# A minibinder against a GCN5-related N-acetyltransferase

The target is a GCN5-related N-acetyltransferase from Bacillota. Its site comprises an N-terminal strand and a neighboring helix, which the 92-residue binder meets with its third strand and first helix.

Target sequence: MTEIYCMTQKHKYWNETICLAEKSPWKAGPYLALKMKNNDFNTWERVFVACVNGKVAGFCTFAEKDELPEECKFTPFIGFVFVDEPYRGKRLSELMIQSAILYARELGYEKIYIMSGEIGLYEKYGFEKLGDYETIYGSIDQLFVKSTIL

Starting design: MTILAPLRLSPGEDGFRLRLEEAEVDSGEPTFFIIPIDSPEAGVEYFFAFVAMLREEYPDAPIEREIGISPDVSEESLEALRAAVAEYEARL

Predicted structure:
């Protein structure tokens, strides 16, 4: 049984998600864990979590900004997309992204964005690559967009 | 393959909890999307957006099924949800 939740700090899976992010071999995980510990989110921002048989298996964020300069006007973003290794191959990242798209639509956004170095993954989820963009850290990553209007 | 997509509304901490379900009729385990919402009307908007998303994702599968609406809420909220669904469908 797979359950996708749209979370704020009060959610029963919030602390387990912090633990998974912190232990993740992925370098961005500890940054998300700290952000969650501090509840460093605007009131409409969310953490989406995938739970398999009552265990946190993956997460992503819905937020106003990503690693782009302030003058870039793209918003909102799905970020910190992660699925724990034992749970890969179950479409969990796709399911979390679908939930985030529905949430963006409910908030009135017509588009939603992802910054990623992944090749082919987000295209498979129906995202279109807009181009390569320099991050605030000087790296180059792909910027993807998808319409929330179906 | 046939995709089953029932909607359920229940009381939540600060309003309502919407449960959307995606299930393959003959196999596969269900996926539940658990969404906090402020009103039954918001639930209808979510539901029809969800169905549209499933049709895009599964273009070759039948999804157009009559969906059982089984809210575990007050009679007033249930009536509001049913009325909102009927009104939305009348606009299609």
């Amino acid at each position: 049984m797979t359950e996708i939740y749209c979370m704020t700090q009060k959610h029963k899976y919030w602390n387990e998600t912090i633990c998974l992010a912190e232990k993740s071999p992925w370098k961005a995980g500890p940054y998300l864990a700290l952000k969650m510990k501090n509840n460093d989110f605007n009131t409409w921002e969310r953490v989406f979590v995938a739970c398999v048989n009552g265990k946190v298996a993956g997460f992503c964020t819905f937020a106003e900004k990503d690693e782009l300069p302030e003058e870039c006007k793209f918003t909102p973003f799905i970020g910190f997309v992660f699925v724990d290794e034992p749970y890969r191959g179950k479409r969990l990242s796709e399911l979390m992204i679908q939930s985030a798209i529905l949430y963006a639509r409910e908030l009135g956004y017509e588009k939603i964005y992802i910054m990623s170095g992944e090749i082919g993954l987000y295209e498979k989820y129906g995202f279109e690559k807009l181009g390569d963009y320099e991050t605030i850290y000087g790296s180059i990553d792909q910027l993807f967009v998808k319409s929330t209007i179906l | 393959m046939t995709i089953l997509a029932p909607l359920r509304l229940s009381p939540g901490e600060d309003g309502f909890r919407l449960r959307l379900e995606e299930a393959e009729v003959d196999s596969g385990e269900p996926t539940f999307f658990i969404i906090p919402i402020d009103s039954p009307e918001a639930g209808v908007e979510y539901f029809f957006a969800f169905v549209a998303m499933l049709r895009e994702e599964y273009p070759d599968a039948p999804i157009e099924r009559e969906i059982g609406i089984s809210p575990d809420v007050s009679e007033e909220s249930l009536e509001a949800l049913r009325a909102a669904v009927a009104e939305y469908e009348a606009r299609l």

Every structure and binding outcome here is computed, with nothing measured experimentally. Each mutant is made from and compared with the incumbent, the best design so far. Residues belong to the binder unless labelled as the target's.

## The strand pair and adjoining helices

What do I35F and E45R do, when strand residue I35 has no stable partner and helix residue E45 only grazes target E106?

Result: Predicted affinity is much higher, and this mutant becomes the incumbent. F35 nestles against target C6, S99 and L102, R45 forms a salt bridge with target E106, and I34 picks up target E3. Filling space and complementing a charge may both help, but their shares cannot be separated.

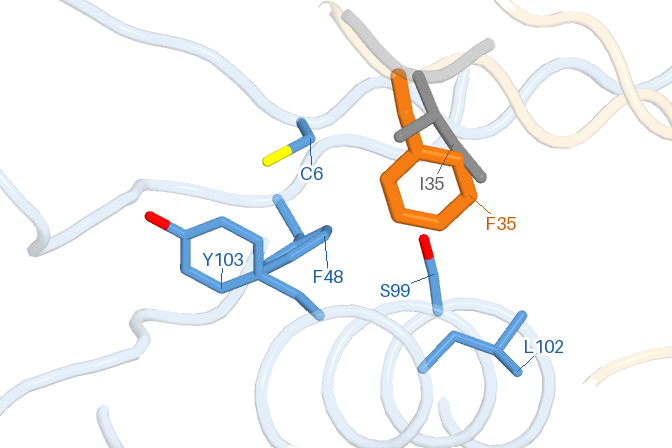
I35F beside target C6, F48, S99, L102 and Y103, with the old side chain gray, the new orange and target residues blue. These views use one predicted model apiece and draw its polar contacts as dashes; the description keeps to bonds found in a majority of the models.

F33 rests on target I4 and L95, while I34 touches target E3 and Y5 and pairs backbones with target I4 and C6. How do F33N and I34L fare?

Result: Computed binding falls sharply, and no reliable bound arrangement emerges. Polar asparagine probably suits the hydrophobic patch poorly, though leucine's weaker strand preference could contribute.

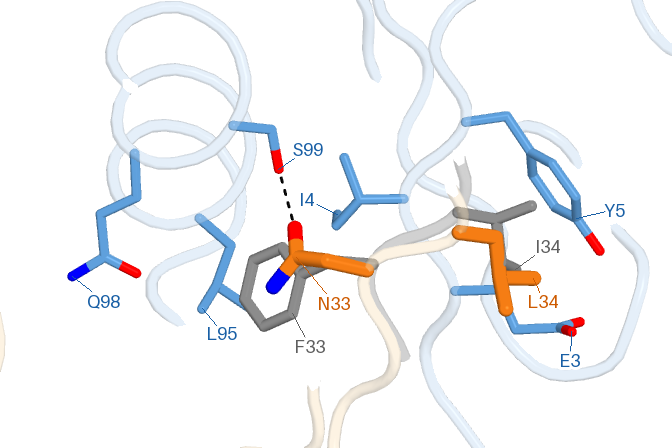
F33N and I34L with target E3, I4, Y5 and L95.

On the helix, A49 lies against target R105. What follows from A49S?

Result: Predicted affinity is essentially unchanged, so the incumbent stays. Serine only skims target L102, R105 and L150, and its hydroxyl apparently adds little.

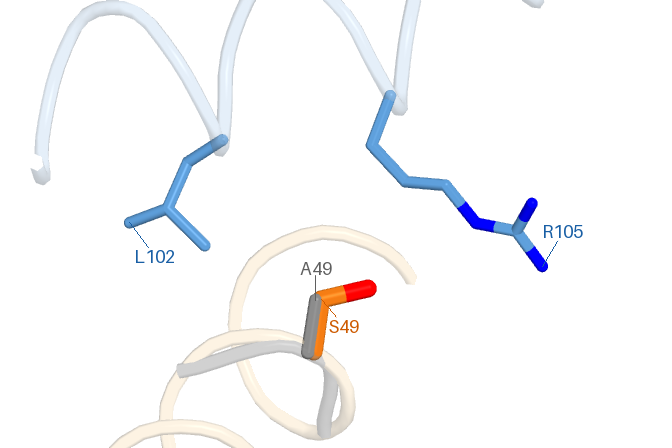
A49S near target L102 and R105.

And A42N, where the helix's alanine just brushes target E106?

Result: The calculation strongly disfavors it. N42 gains a hydrogen bond to target E106, so the contacts leave the loss unexplained.

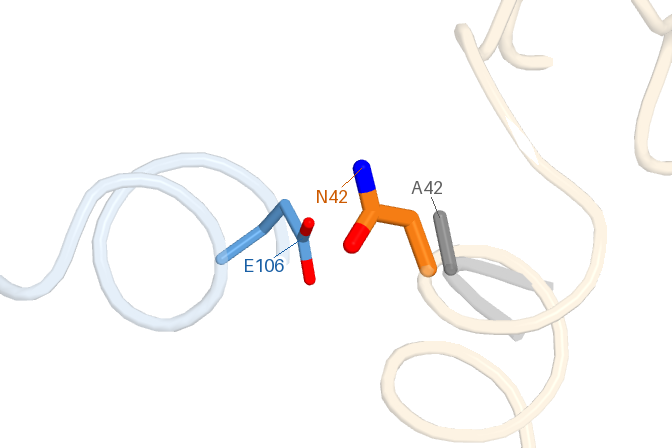
A42N beside target E106.

F32 covers target M1 and E3 and pairs backbones with target T2 and I4, while R45 bridges to target E106. What happens with F32H and R45K?

Result: This mutant is predicted to bind worse. H32 retains those contacts and R19 gains a salt bridge to target E3, but K45 merely leans on target E106. Losing that bridge may matter, as may histidine's greater polarity.

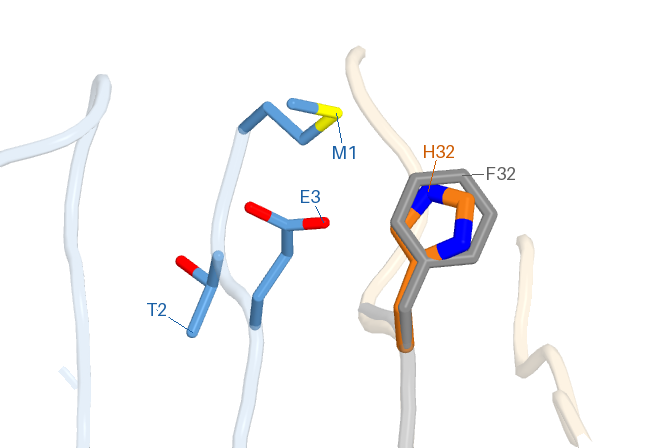
F32H with target M1, T2 and E3.

What about F35H and A49Q, replacing the ring on target C6, S99 and L102 and the methyl on target R105?

Result: Computed binding goes down. H35 touches target C6, F48 and S99, hydrogen-bonding to the serine, but leaves target L102. Q49 meets target L102 and R105 and hydrogen-bonds to the backbone of target T148. These bonds may not repay the cost of stripping water from polar groups.

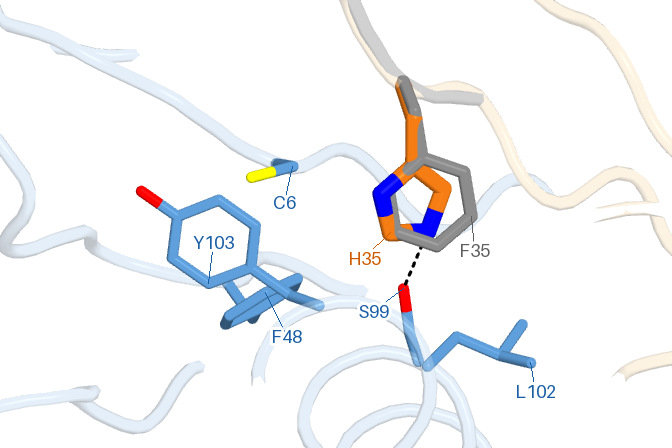
F35H among target C6, F48, S99, L102 and Y103.

## The helix face and the strand beside it

A42 lightly touches target E106, and E57, farther along the helix, forms a salt bridge with target R91 near the like-charged target E94. Where do A42Y and E57T lead?

Result: The pair comes out far behind in the prediction, without a dependable docking geometry. Crowding by tyrosine or loss of the bridge could be responsible.

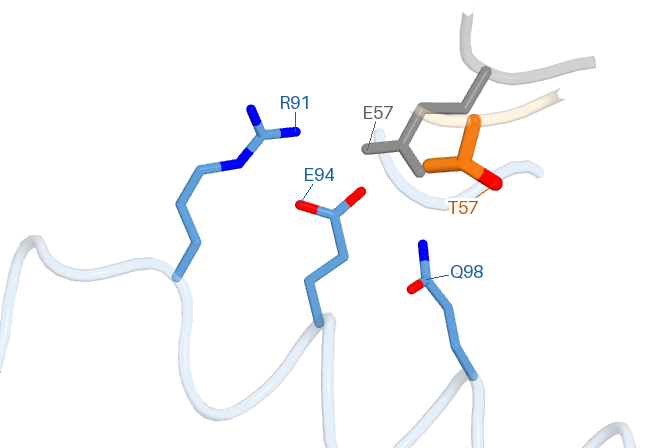
E57T near target R91, E94 and Q98.

Y46 lies across target L102, Y103 and E106, and M53 across target Q98, I101, L102 and L150. How does the helix take Y46W and M53G?

Result: Predicted affinity is much lower. W46 keeps the same partners, but G53 holds none, and E57 loses a hydrogen bond to target Q98. Glycine is the likelier cause, since it removes packing and tends to loosen helices.

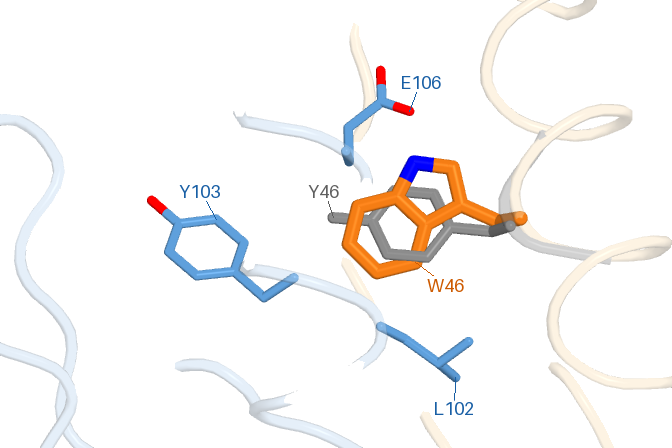
Y46W against target L102, Y103 and E106.

Back on the strand, F33 contacts target I4 and L95, and F35 contacts target C6, S99 and L102. What comes of F33I and F35V?

Result: Computed binding drops steeply. I33 touches target I4 and S99, while V35 has no lasting contact. I34 loses its packing with target E3 and its backbone bond to target C6. Hydrophobicity without sufficient reach seems inadequate.

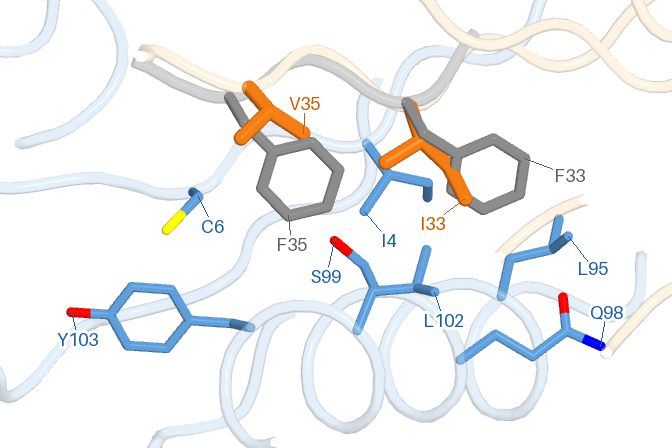
F33I and F35V facing target I4, C6, L95, S99 and L102.

## Behind and along the strand pair

L78, in the second helix, makes no sustained target contact. What does L78A do?

Result: It is favored by the calculation and joins the incumbent. A78 does not engage the target either, so contacts offer no explanation; an effect on the binder's own fold is possible.

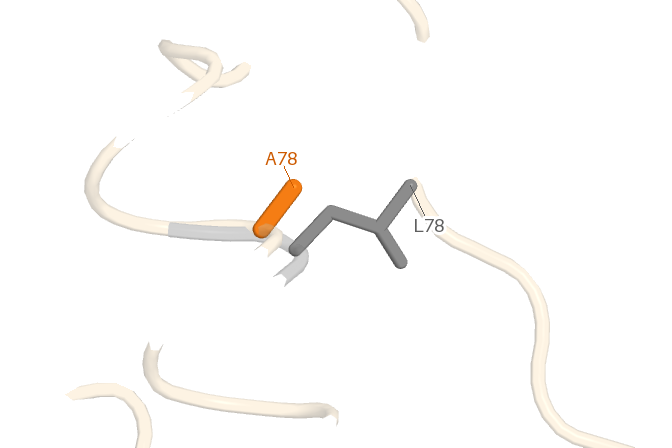
L78A, with no target residue close enough to draw.

How do F33Q and F35N compare with the rings that sit on target I4 and L95 and on target C6, S99 and L102?

Result: The mutant is predicted to bind far worse and cannot be placed with confidence. Two amides probably match this largely nonpolar surface badly.

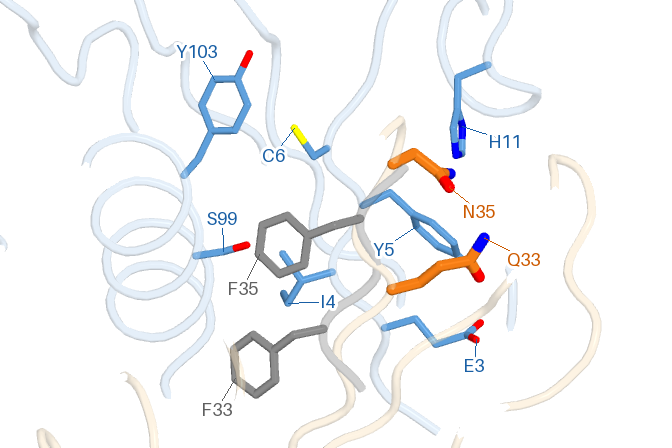
F33Q and F35N near target I4, C6, S99 and Y103.

## The borders of the site

I34's side chain touches target E3 and Y5, and E57 bridges to target R91 beside target E94. What is the effect of I34E and E57Y?

Result: Computed binding holds about level, and neither is kept. E34 preserves the backbone bonds and contact with target Y5, while Y57 rests on target E94. New salt bridges, from E13 to target K10 and R19 to target E3, may offset any losses.

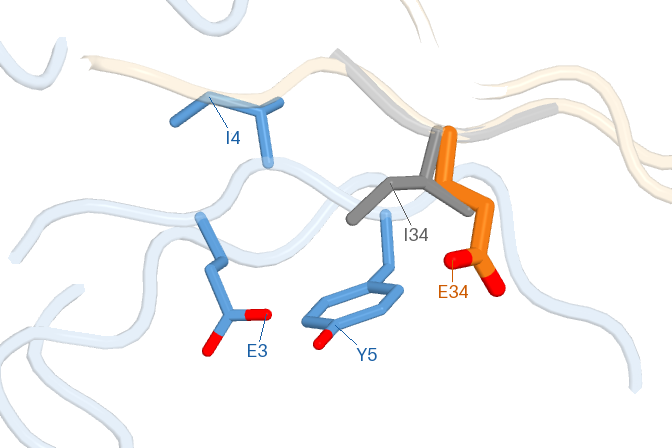
I34E alongside target E3, I4 and Y5.

What if E57R replaces that partner of target R91, while E79A changes a second-helix residue lacking stable target contact?

Result: The prediction hardly moves, and the incumbent stands. R57 hydrogen-bonds to target Q98 but sits near the positive target R91. The bridge thus seems dispensable, which casts suspicion on A42Y in the earlier pair.

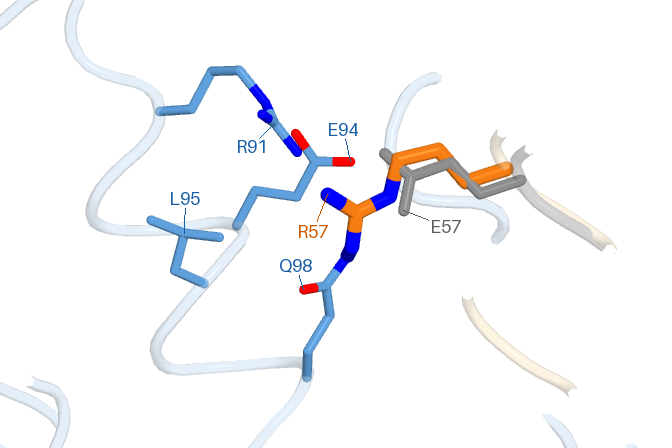
E57R among target R91, E94, L95 and Q98.

On the first helix, E56 makes glancing contact with target L150. How does E56D fare?

Result: Predicted affinity is similar, and E56 stays. The shorter aspartate loses that contact, A52 also leaves target L150, and P36 gains target C6. These shifts appear minor or compensating.

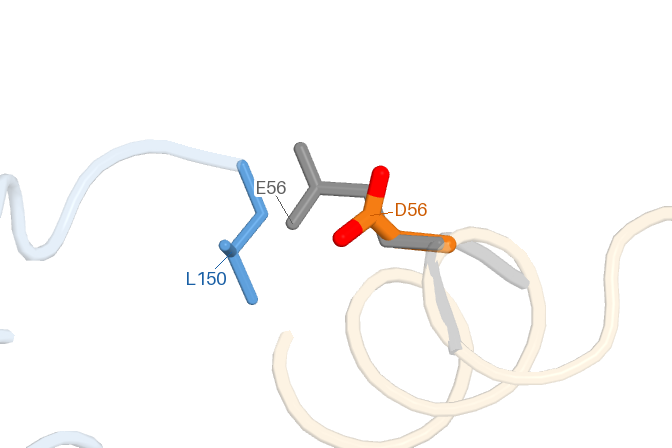
E56D near target L150.

## The two faces of the strand

With F33 on target I4 and L95, and helix residue A52 on target L150, what do F33E and A52L bring?

Result: They are heavily disfavored by the calculation, which finds no convincing complex. Burying a charge is probably costly, and every mutant lacking F33 does poorly, although each carries a second substitution.

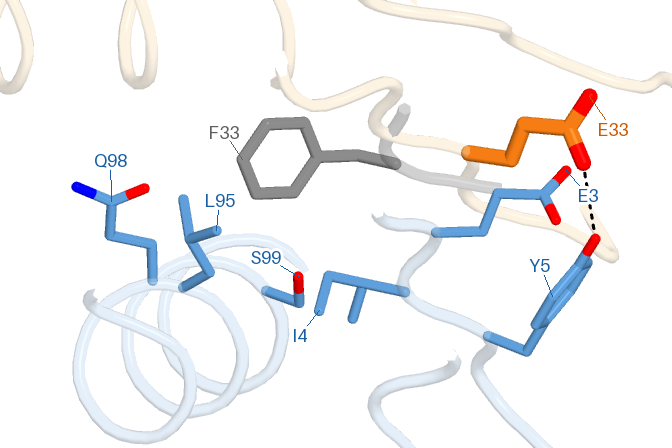
F33E with target I4, L95, Q98 and S99.

P6, in the first strand, has no regular target partner, while F32 lies over target M1 and E3. What happens with P6G and F32I?

Result: The mutant comes out ahead in the prediction and becomes the incumbent. I32 keeps both contacts and the backbone bonds to target T2 and I4, while I34 loses target E3. Contacts do not explain the gain; isoleucine's strand preference might help, but so might P6G.

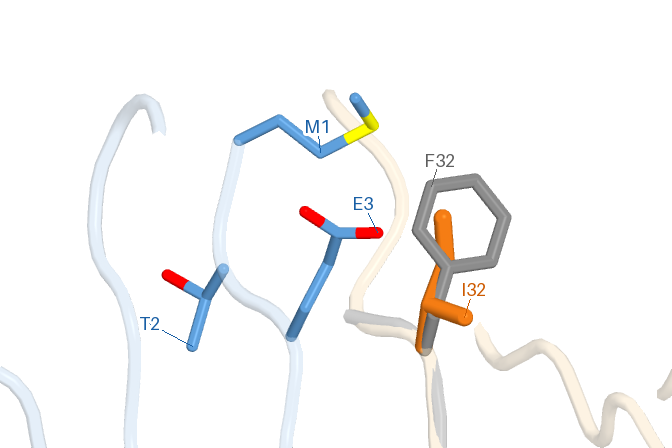
F32I beside target M1, T2 and E3.

## What the target wants

The best design carries P6G, F32I, I35F, E45R and L78A. Its interface is confidently modelled, and its predicted affinity is far above the starting design's.

Final design: MTILAGLRLSPGEDGFRLRLEEAEVDSGEPTIFIFPIDSPEAGVRYFFAFVAMLREEYPDAPIEREIGISPDVSEESAEALRAAVAEYEARL

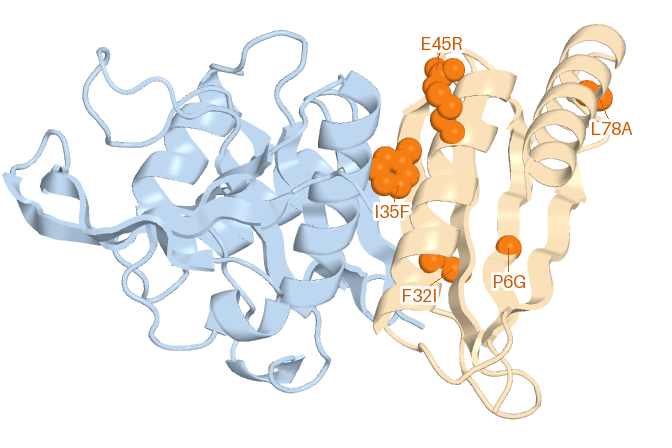
The final complex, with the target pale blue, the binder pale orange and side chains that differ from the start as orange spheres.

The predictions favor a binder strand whose positions 32 and 34 pair backbones with target T2, I4 and C6, with phenylalanines at 33 and 35 reaching toward target L95 and L102. On the helix, they favor arginine at 45 opposite target E106, an aromatic at 46 and a long hydrophobic side chain at 53 around target L102, and a small residue at 42.

Positions 49, 56 and 57 tolerate some variation. The calculations argue against polar or smaller side chains at 33 and 35, larger ones at 42, and glycine at 53, though most of that evidence comes from paired substitutions. An added hydrogen bond is no guarantee of higher predicted affinity.